Student: The target is a HEPN domain-containing protein from Candidatus Woesearchaeota, or possibly one domain of it: MVESALVSEAFRQCETDGMYLTLESVPKGRVRAMVRVAQEDIAALSLLEGAGLHNTMFKIAYDALHTLAGALLLAQKIKPKNHQCLFAYVCSKFPALRIDWGICEQMRSKRNKLHYYGSVVRSAEWKGLEVQMLLYAEALCSEIAGLLD

The starting minibinder is: QHHHRRRRRRLRRRELREQIPFQLANLEFFFLLIPVVLSKIRRIVEEGGEEEAEEQLEQLFSLLPRSVRSFFRAVRRVRRLEEEEAEEEAAAA

Modelled complex:
Amino acid sequence: MVESALVSEAFRQCETDGMYLTLESVPKGRVRAMVRVAQEDIAALSLLEGAGLHNTMFKIAYDALHTLAGALLLAQKIKPKNHQCLFAYVCSKFPALRIDWGICEQMRSKRNKLHYYGSVVRSAEWKGLEVQMLLYAEALCSEIAGLLD
Amino acid sequence: QHHHRRRRRRLRRRELREQIPFQLANLEFFFLLIPVVLSKIRRIVEEGGEEEAEEQLEQLFSLLPRSVRSFFRAVRRVRRLEEEEAEEEAAAA
Repeated sequence: MVESALVSEAFRQCETDGMYLTLESVPKGRVRAMVRVAQEDIAALSLLEGAGLHNTMFKIAYDALHTLAGALLLAQKIKPKNHQCLFAYVCSKFPALRIDWGICEQMRSKRNKLHYYGSVVRSAEWKGLEVQMLLYAEALCSEIAGLLD
Repeated sequence: QHHHRRRRRRLRRRELREQIPFQLANLEFFFLLIPVVLSKIRRIVEEGGEEEAEEQLEQLFSLLPRSVRSFFRAVRRVRRLEEEEAEEEAAAA
């Protein structure tokens, strides 16, 4: 099955289930504030690097990406009801960002296992994702900057 | 109706001026990421992943021109607003 078909199906299911709330206007002040918080959190990852706290670093990076993706949707006057629908919107409507749906689902799965079952993110798992998560953060920031321009 | 139009103009002016520090912070964030990504790239190349590393660096730098354009577009919009205000004041005098 083609990756683009999987993300399109996830997006259409979210639409059918009413998972996207439409806003009347773009709350630009809130969008800017959300971007700044996420940027500060990502900047803080270097403070944790030497301590080997890879599960904490993953949590911070994932929360930052979720915040940035949320800010991007707010710039589109959309508020999603869950994390999967949030990333389905981004991957489906913003293919030029090259944010991979499989990686988004991998990140969400790891966050859920950590949050609900205490399954820590190991060093090798973090190292396999960390550069891509940083690139996604920059791509989202760049897109939001252009939309608010 | 007169008061609503003046209030809308003031809000638009404030919003435009808030764009400059926001867009500058986005450029600063891009440059903050450079040394962090490069340190990870060294590890990836040492592990034999130089094709992946090249793609990641190219992807990162491909985003810079838009961020530069957005910042200077914000500056130019504020300059145009300032010119409009000066013209309105001169016409009222």

Tutor: Every structure and binding outcome here comes from prediction rather than measurement.

Student: Is complex formation favoured or disfavoured by E15->D + E18->F + A25->S + Q56->N in the binder?

Tutor: Strongly disfavoured, by prediction. Originally, E15 and E18 form salt bridges with target R32, A25 rests against target R36, and Q56 against target V131 and L135. The candidate has no reliable placement. Shortening one acid and removing the other may weaken the hold on R32, but no substitution is isolated. The start remains the working design.

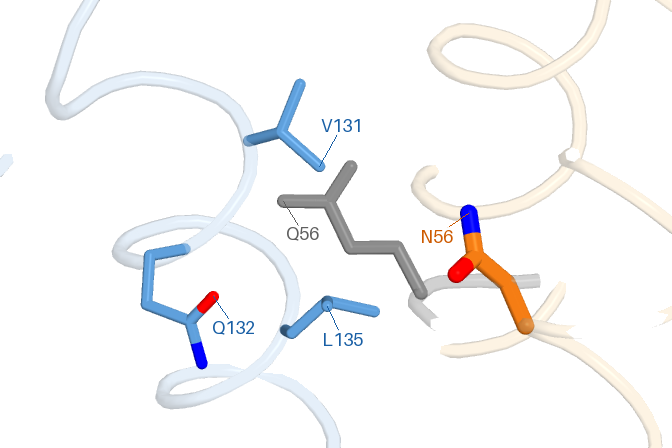
Q56->N overlaid on the earlier pose near target V131, Q132 and L135, with the old side chain gray, the new one orange and target residues blue. Each close-up shows one of several predicted models, with close polar atoms joined by dashes; some don't hold up in repeat predictions, and the text doesn't count them.

Student: Would F30->P + Q59->M + L60->Y + R66->E bind weaker than the working design, or stronger?

Tutor: Much weaker, the prediction says, with no dependable pose. Binder F30 and L60 normally lie against target E138, while R66 pairs with target E143. Proline could disrupt the first helix, and E66 would face a like charge. Binder Q59 only grazes the target, and its share is unknown.

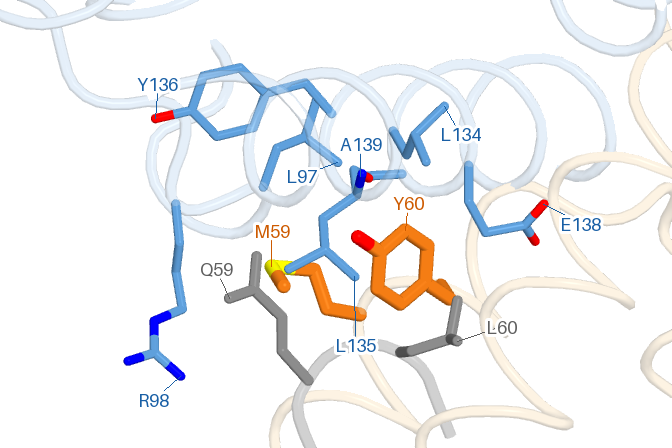
L60->Y and Q59->M overlaid on the earlier pose near target R98, L135 and E138.

Student: Assume E18->A + V36->Y are introduced. Is binding predicted to drop?

Tutor: No, it's predicted to stay level. Alanine gives up the salt bridge to target R32. Tyrosine reaches further than valine, contacting target L45, S46 and L134 and hydrogen bonding to E49. Gain and loss may cancel, or both may be minor. Neither substitution is kept.

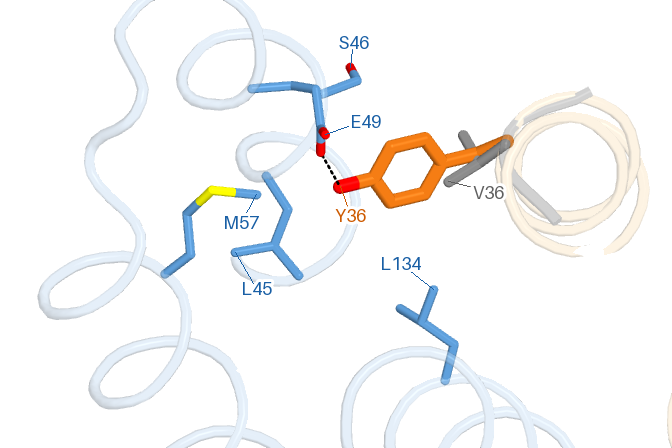
V36->Y with target L45, S46, E49 and L134.

Student: Tell me whether L63->W + R66->I + S70->P + R77->N affects binding.

Tutor: It seems to: predicted binding weakens sharply, and the placement becomes uncertain. Tryptophan may crowd L63's place against target E138, A139 and S142. The arginine replacements remove charges that pair with target E143 and D149, and proline may kink the second helix. Any of these could contribute.

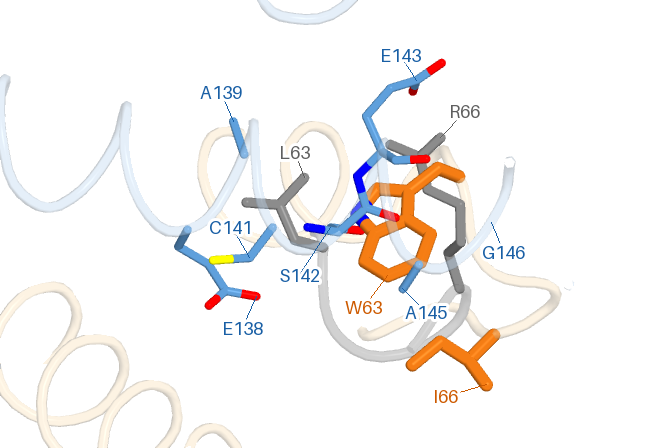
L63->W and R66->I overlaid on the earlier pose near target E138, A139, S142 and E143.

Student: Summarise the binding consequence of F22->R + L33->I + Q59->N + R66->G.

Tutor: Greatly reduced binding is predicted, without a trustworthy pose. Binder F22 normally nestles against target R32, V35 and L148, where arginine would bring charge to a largely nonpolar patch beside another arginine. Glycine and branched isoleucine also suit helices less well than the residues they replace, so the cause is unresolved.

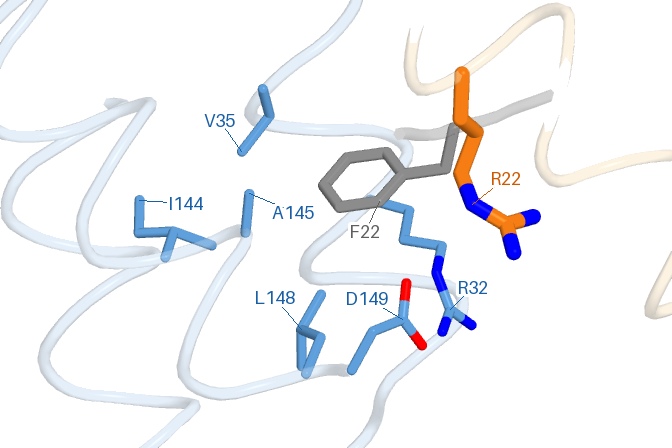
F22->R with target R32, V35 and L148.

Student: Is complex formation favoured or disfavoured by E28->R + L32->W?

Tutor: Favoured, in the prediction. Binder L32 touches target A43, and the broader tryptophan covers I42 too. Position 28 has no lasting contact either way. Elsewhere, binder Q56 gains a hydrogen bond to target Q132, while F29 leaves target C141. Extra nonpolar burial is a plausible explanation, though the substitutions aren't separated. Both enter the working design.

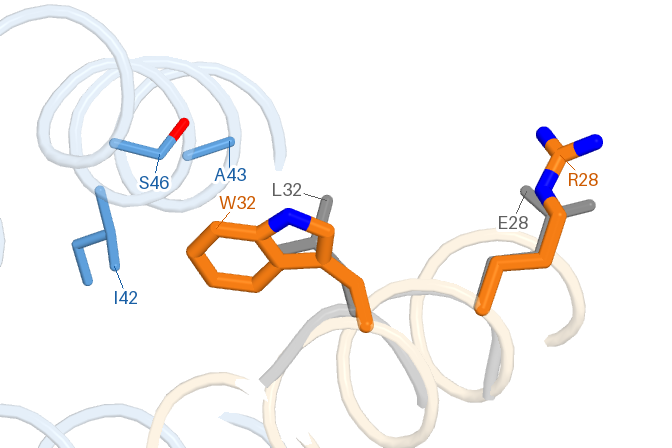
L32->W and E28->R with target I42, A43 and S46.

Student: Would K40->Y + R77->E bind weaker or stronger?

Tutor: Far weaker, as modelled. Binder K40 bridges to target E49 and E130, whereas tyrosine retains only contact with V131. Glutamate at 77 loses arginine's salt bridge and backbone hydrogen bond to target D149. Both acidic sites lose a positive partner, which probably explains the drop.

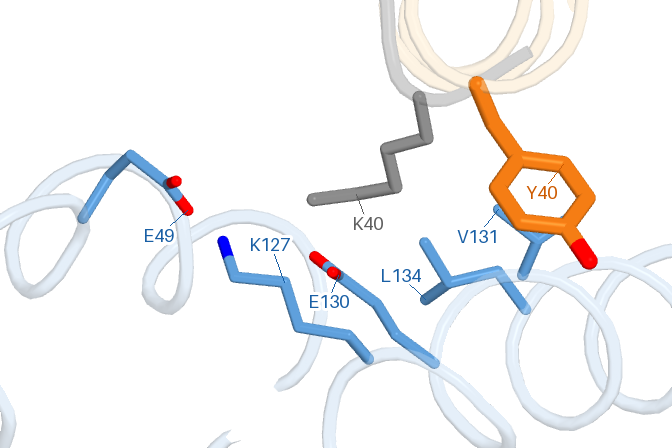
K40->Y with target E49, E130, V131 and L134.

Student: Assume K40->F + E58->Q + L60->V + A74->S are introduced. Is binding predicted to drop?

Tutor: Yes, steeply, and no convincing pose emerges. Phenylalanine can't make K40's salt bridges, and valine may fall short of target L135, which L60 touches. Binder E58 and A74 have little or no contact. Suspicion again falls on losing lysine, though never in isolation.

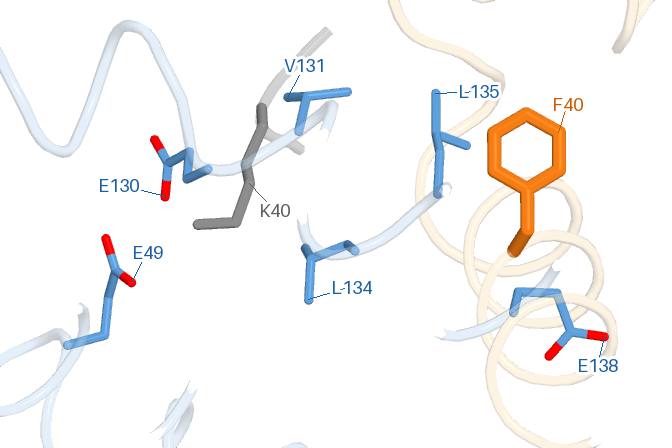
K40->F overlaid on the earlier pose near target E49, E130, V131 and L134.

Student: Tell me whether R66->A affects binding.

Tutor: It doesn't appear to, in the prediction. Alanine loses the salt bridge to target E143 and only brushes S142. That bridge looks dispensable, perhaps because water competes for the charges. The working design keeps R66.

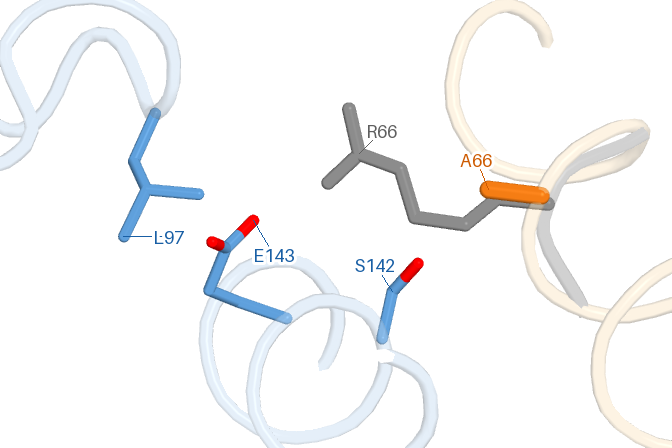
R66->A with target L97, S142 and E143.

Student: Summarise the consequence of A25->S + R66->K.

Tutor: Essentially unaltered predicted binding. Lysine preserves arginine's contact with target S142 and its pairing with E143. Serine, like alanine, just skims target Q39. These conservative substitutions aren't carried forward.

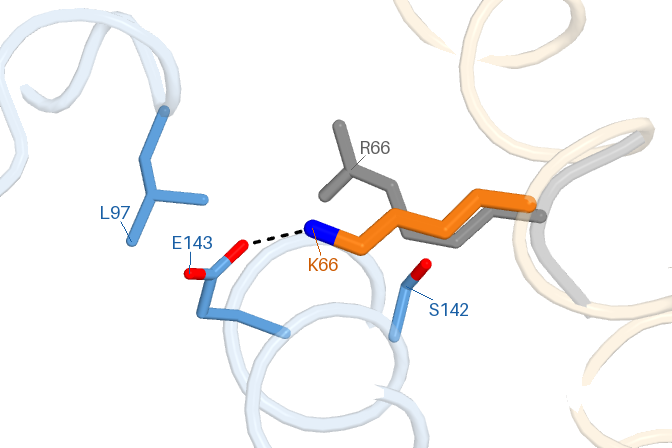
R66->K with target L97, S142 and E143.

Student: Is complex formation favoured or disfavoured by Q59->M?

Tutor: Neither; predicted formation is about the same. Methionine keeps glutamine's contacts with target R98 and L135 and adds Y136. The extra contact brings no evident benefit, so Q59 stays.

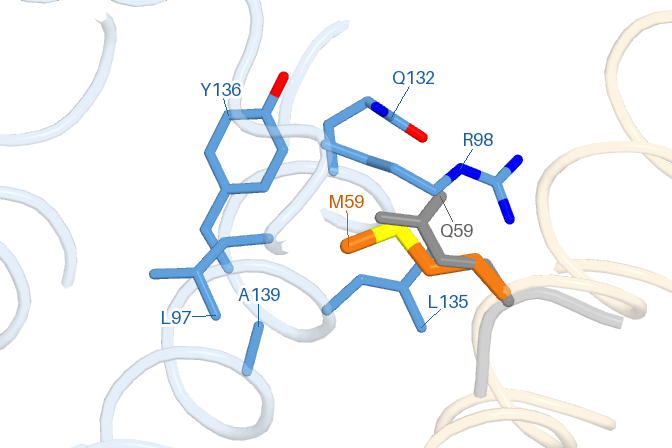
Q59->M with target R98, L135 and Y136.

Student: Would L16->V + P21->E + R66->A + E82->K bind weaker or stronger?

Tutor: Stronger, according to the prediction. Binder positions 16, 21 and 82 make no sustained contact before or after. A66 gives up target E143, and binder R77 loses its salt bridge and hydrogen bond to target D149. The contacts don't explain the gain. Removing proline might steady the first helix, but that is conjecture. All four join the working design.

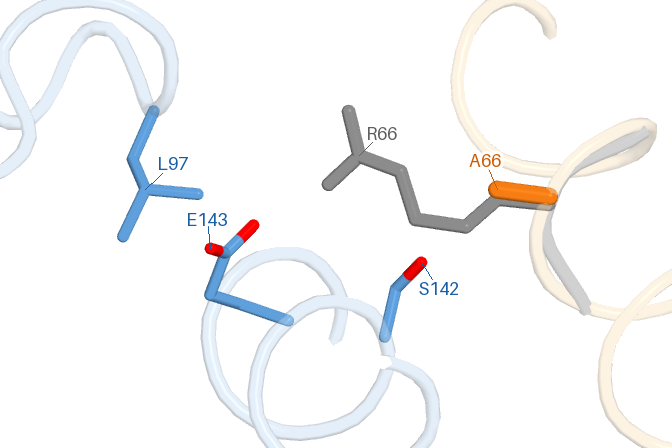
R66->A with target L97, S142 and E143.

Student: Assume Q23->M + F30->H + I44->Y + R73->E are introduced. Is binding predicted to drop?

Tutor: Yes, by a lot. Methionine loses Q23's hydrogen bond to the backbone of target A145, and E73 puts negative charge beside target D149, replacing a salt bridge. H30 and Y44 gain hydrogen bonds to target E138 and the K127 backbone, respectively, but the losses apparently outweigh them.

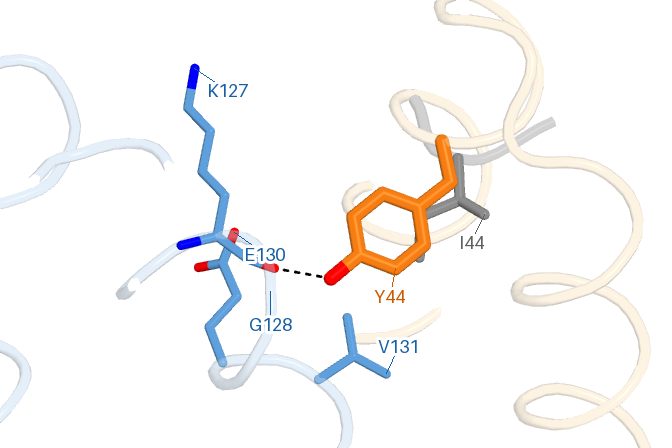
I44->Y with target K127, G128, E130 and V131.

Student: Tell me whether Q59->M affects binding in the present working design.

Tutor: It seems to: predicted binding improves. The binder shifts, and methionine lies against target V131 and Q132, whereas glutamine touches L135. Binder F22 gains target A145, and F29 and F30 gain C141, although some packing elsewhere is lost. Since this substitution is neutral in the earlier background, its value probably depends on the surrounding sequence and the pose it permits. M59 is kept.

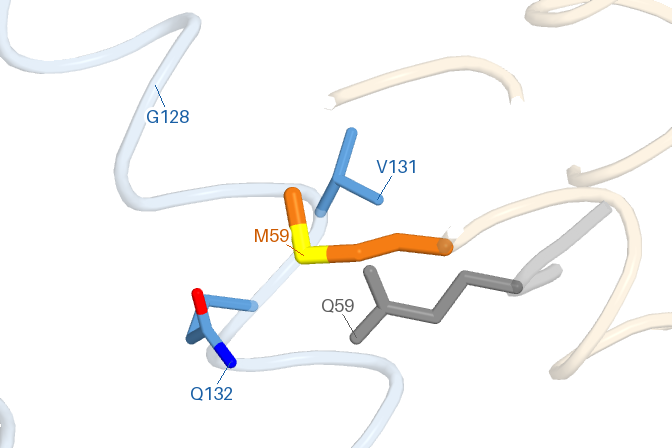
Q59->M with target G128, V131 and Q132, the old binder overlaid on the new pose.

Student: Summarise the consequence of E18->D.

Tutor: Unaltered binding, as predicted. By now binder E18 scarcely reaches target R32, and the shorter aspartate does likewise, so little is at stake. E18 stays.

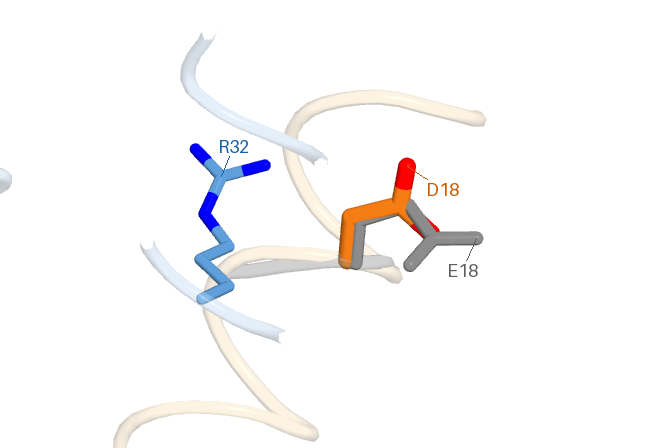
E18->D with target R32.

Student: Which design is best overall?

Tutor: The one carrying L16->V + P21->E + E28->R + L32->W + Q59->M + R66->A + E82->K. Its interface is confidently modelled, and it is predicted to bind far better than the start: QHHHRRRRRRLRRREVREQIEFQLANLRFFFWLIPVVLSKIRRIVEEGGEEEAEEQLEMLFSLLPASVRSFFRAVRRVRRLKEEEAEEEAAAA

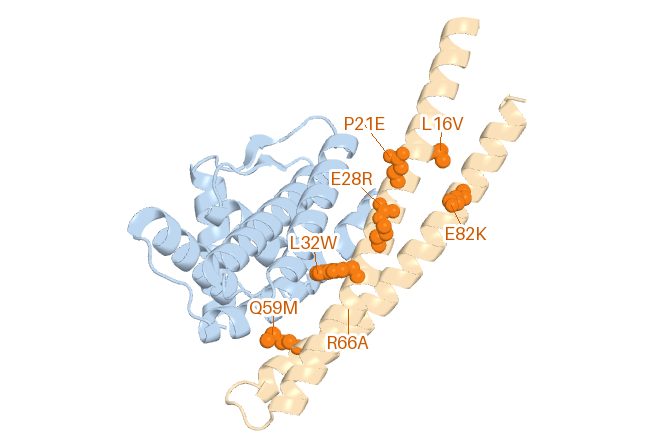
The final complex, with the target pale blue, the binder pale orange and side chains that differ from the start as orange spheres.

Student: What does this target want from a binder?

Tutor: The predictions favour aromatics along the first helix: F22 against target V35, A145 and L148, F29 against I42 and C141, F30 against E138 and C141, and W32 against I42 and A43. On the second helix, nonpolar M59, L60 and L63 cover the target around V131, L134 and L135.

Polar partners complete the modelled interface. Binder Q23 hydrogen bonds to the target's A145 backbone, N26 to Q39, and S70 and R73 to S142. Binder E15 pairs with target R32, while positive K40, R43 and R77 meet target E130, E49 and D149, respectively, with R80 also reaching D149. Binder positions 18 and 66 look tolerant.

The predictions argue against prolines within the contacting helices, acids facing target D149, and replacing binder F22 with arginine or K40 with an aromatic, although each warning comes from combined substitutions.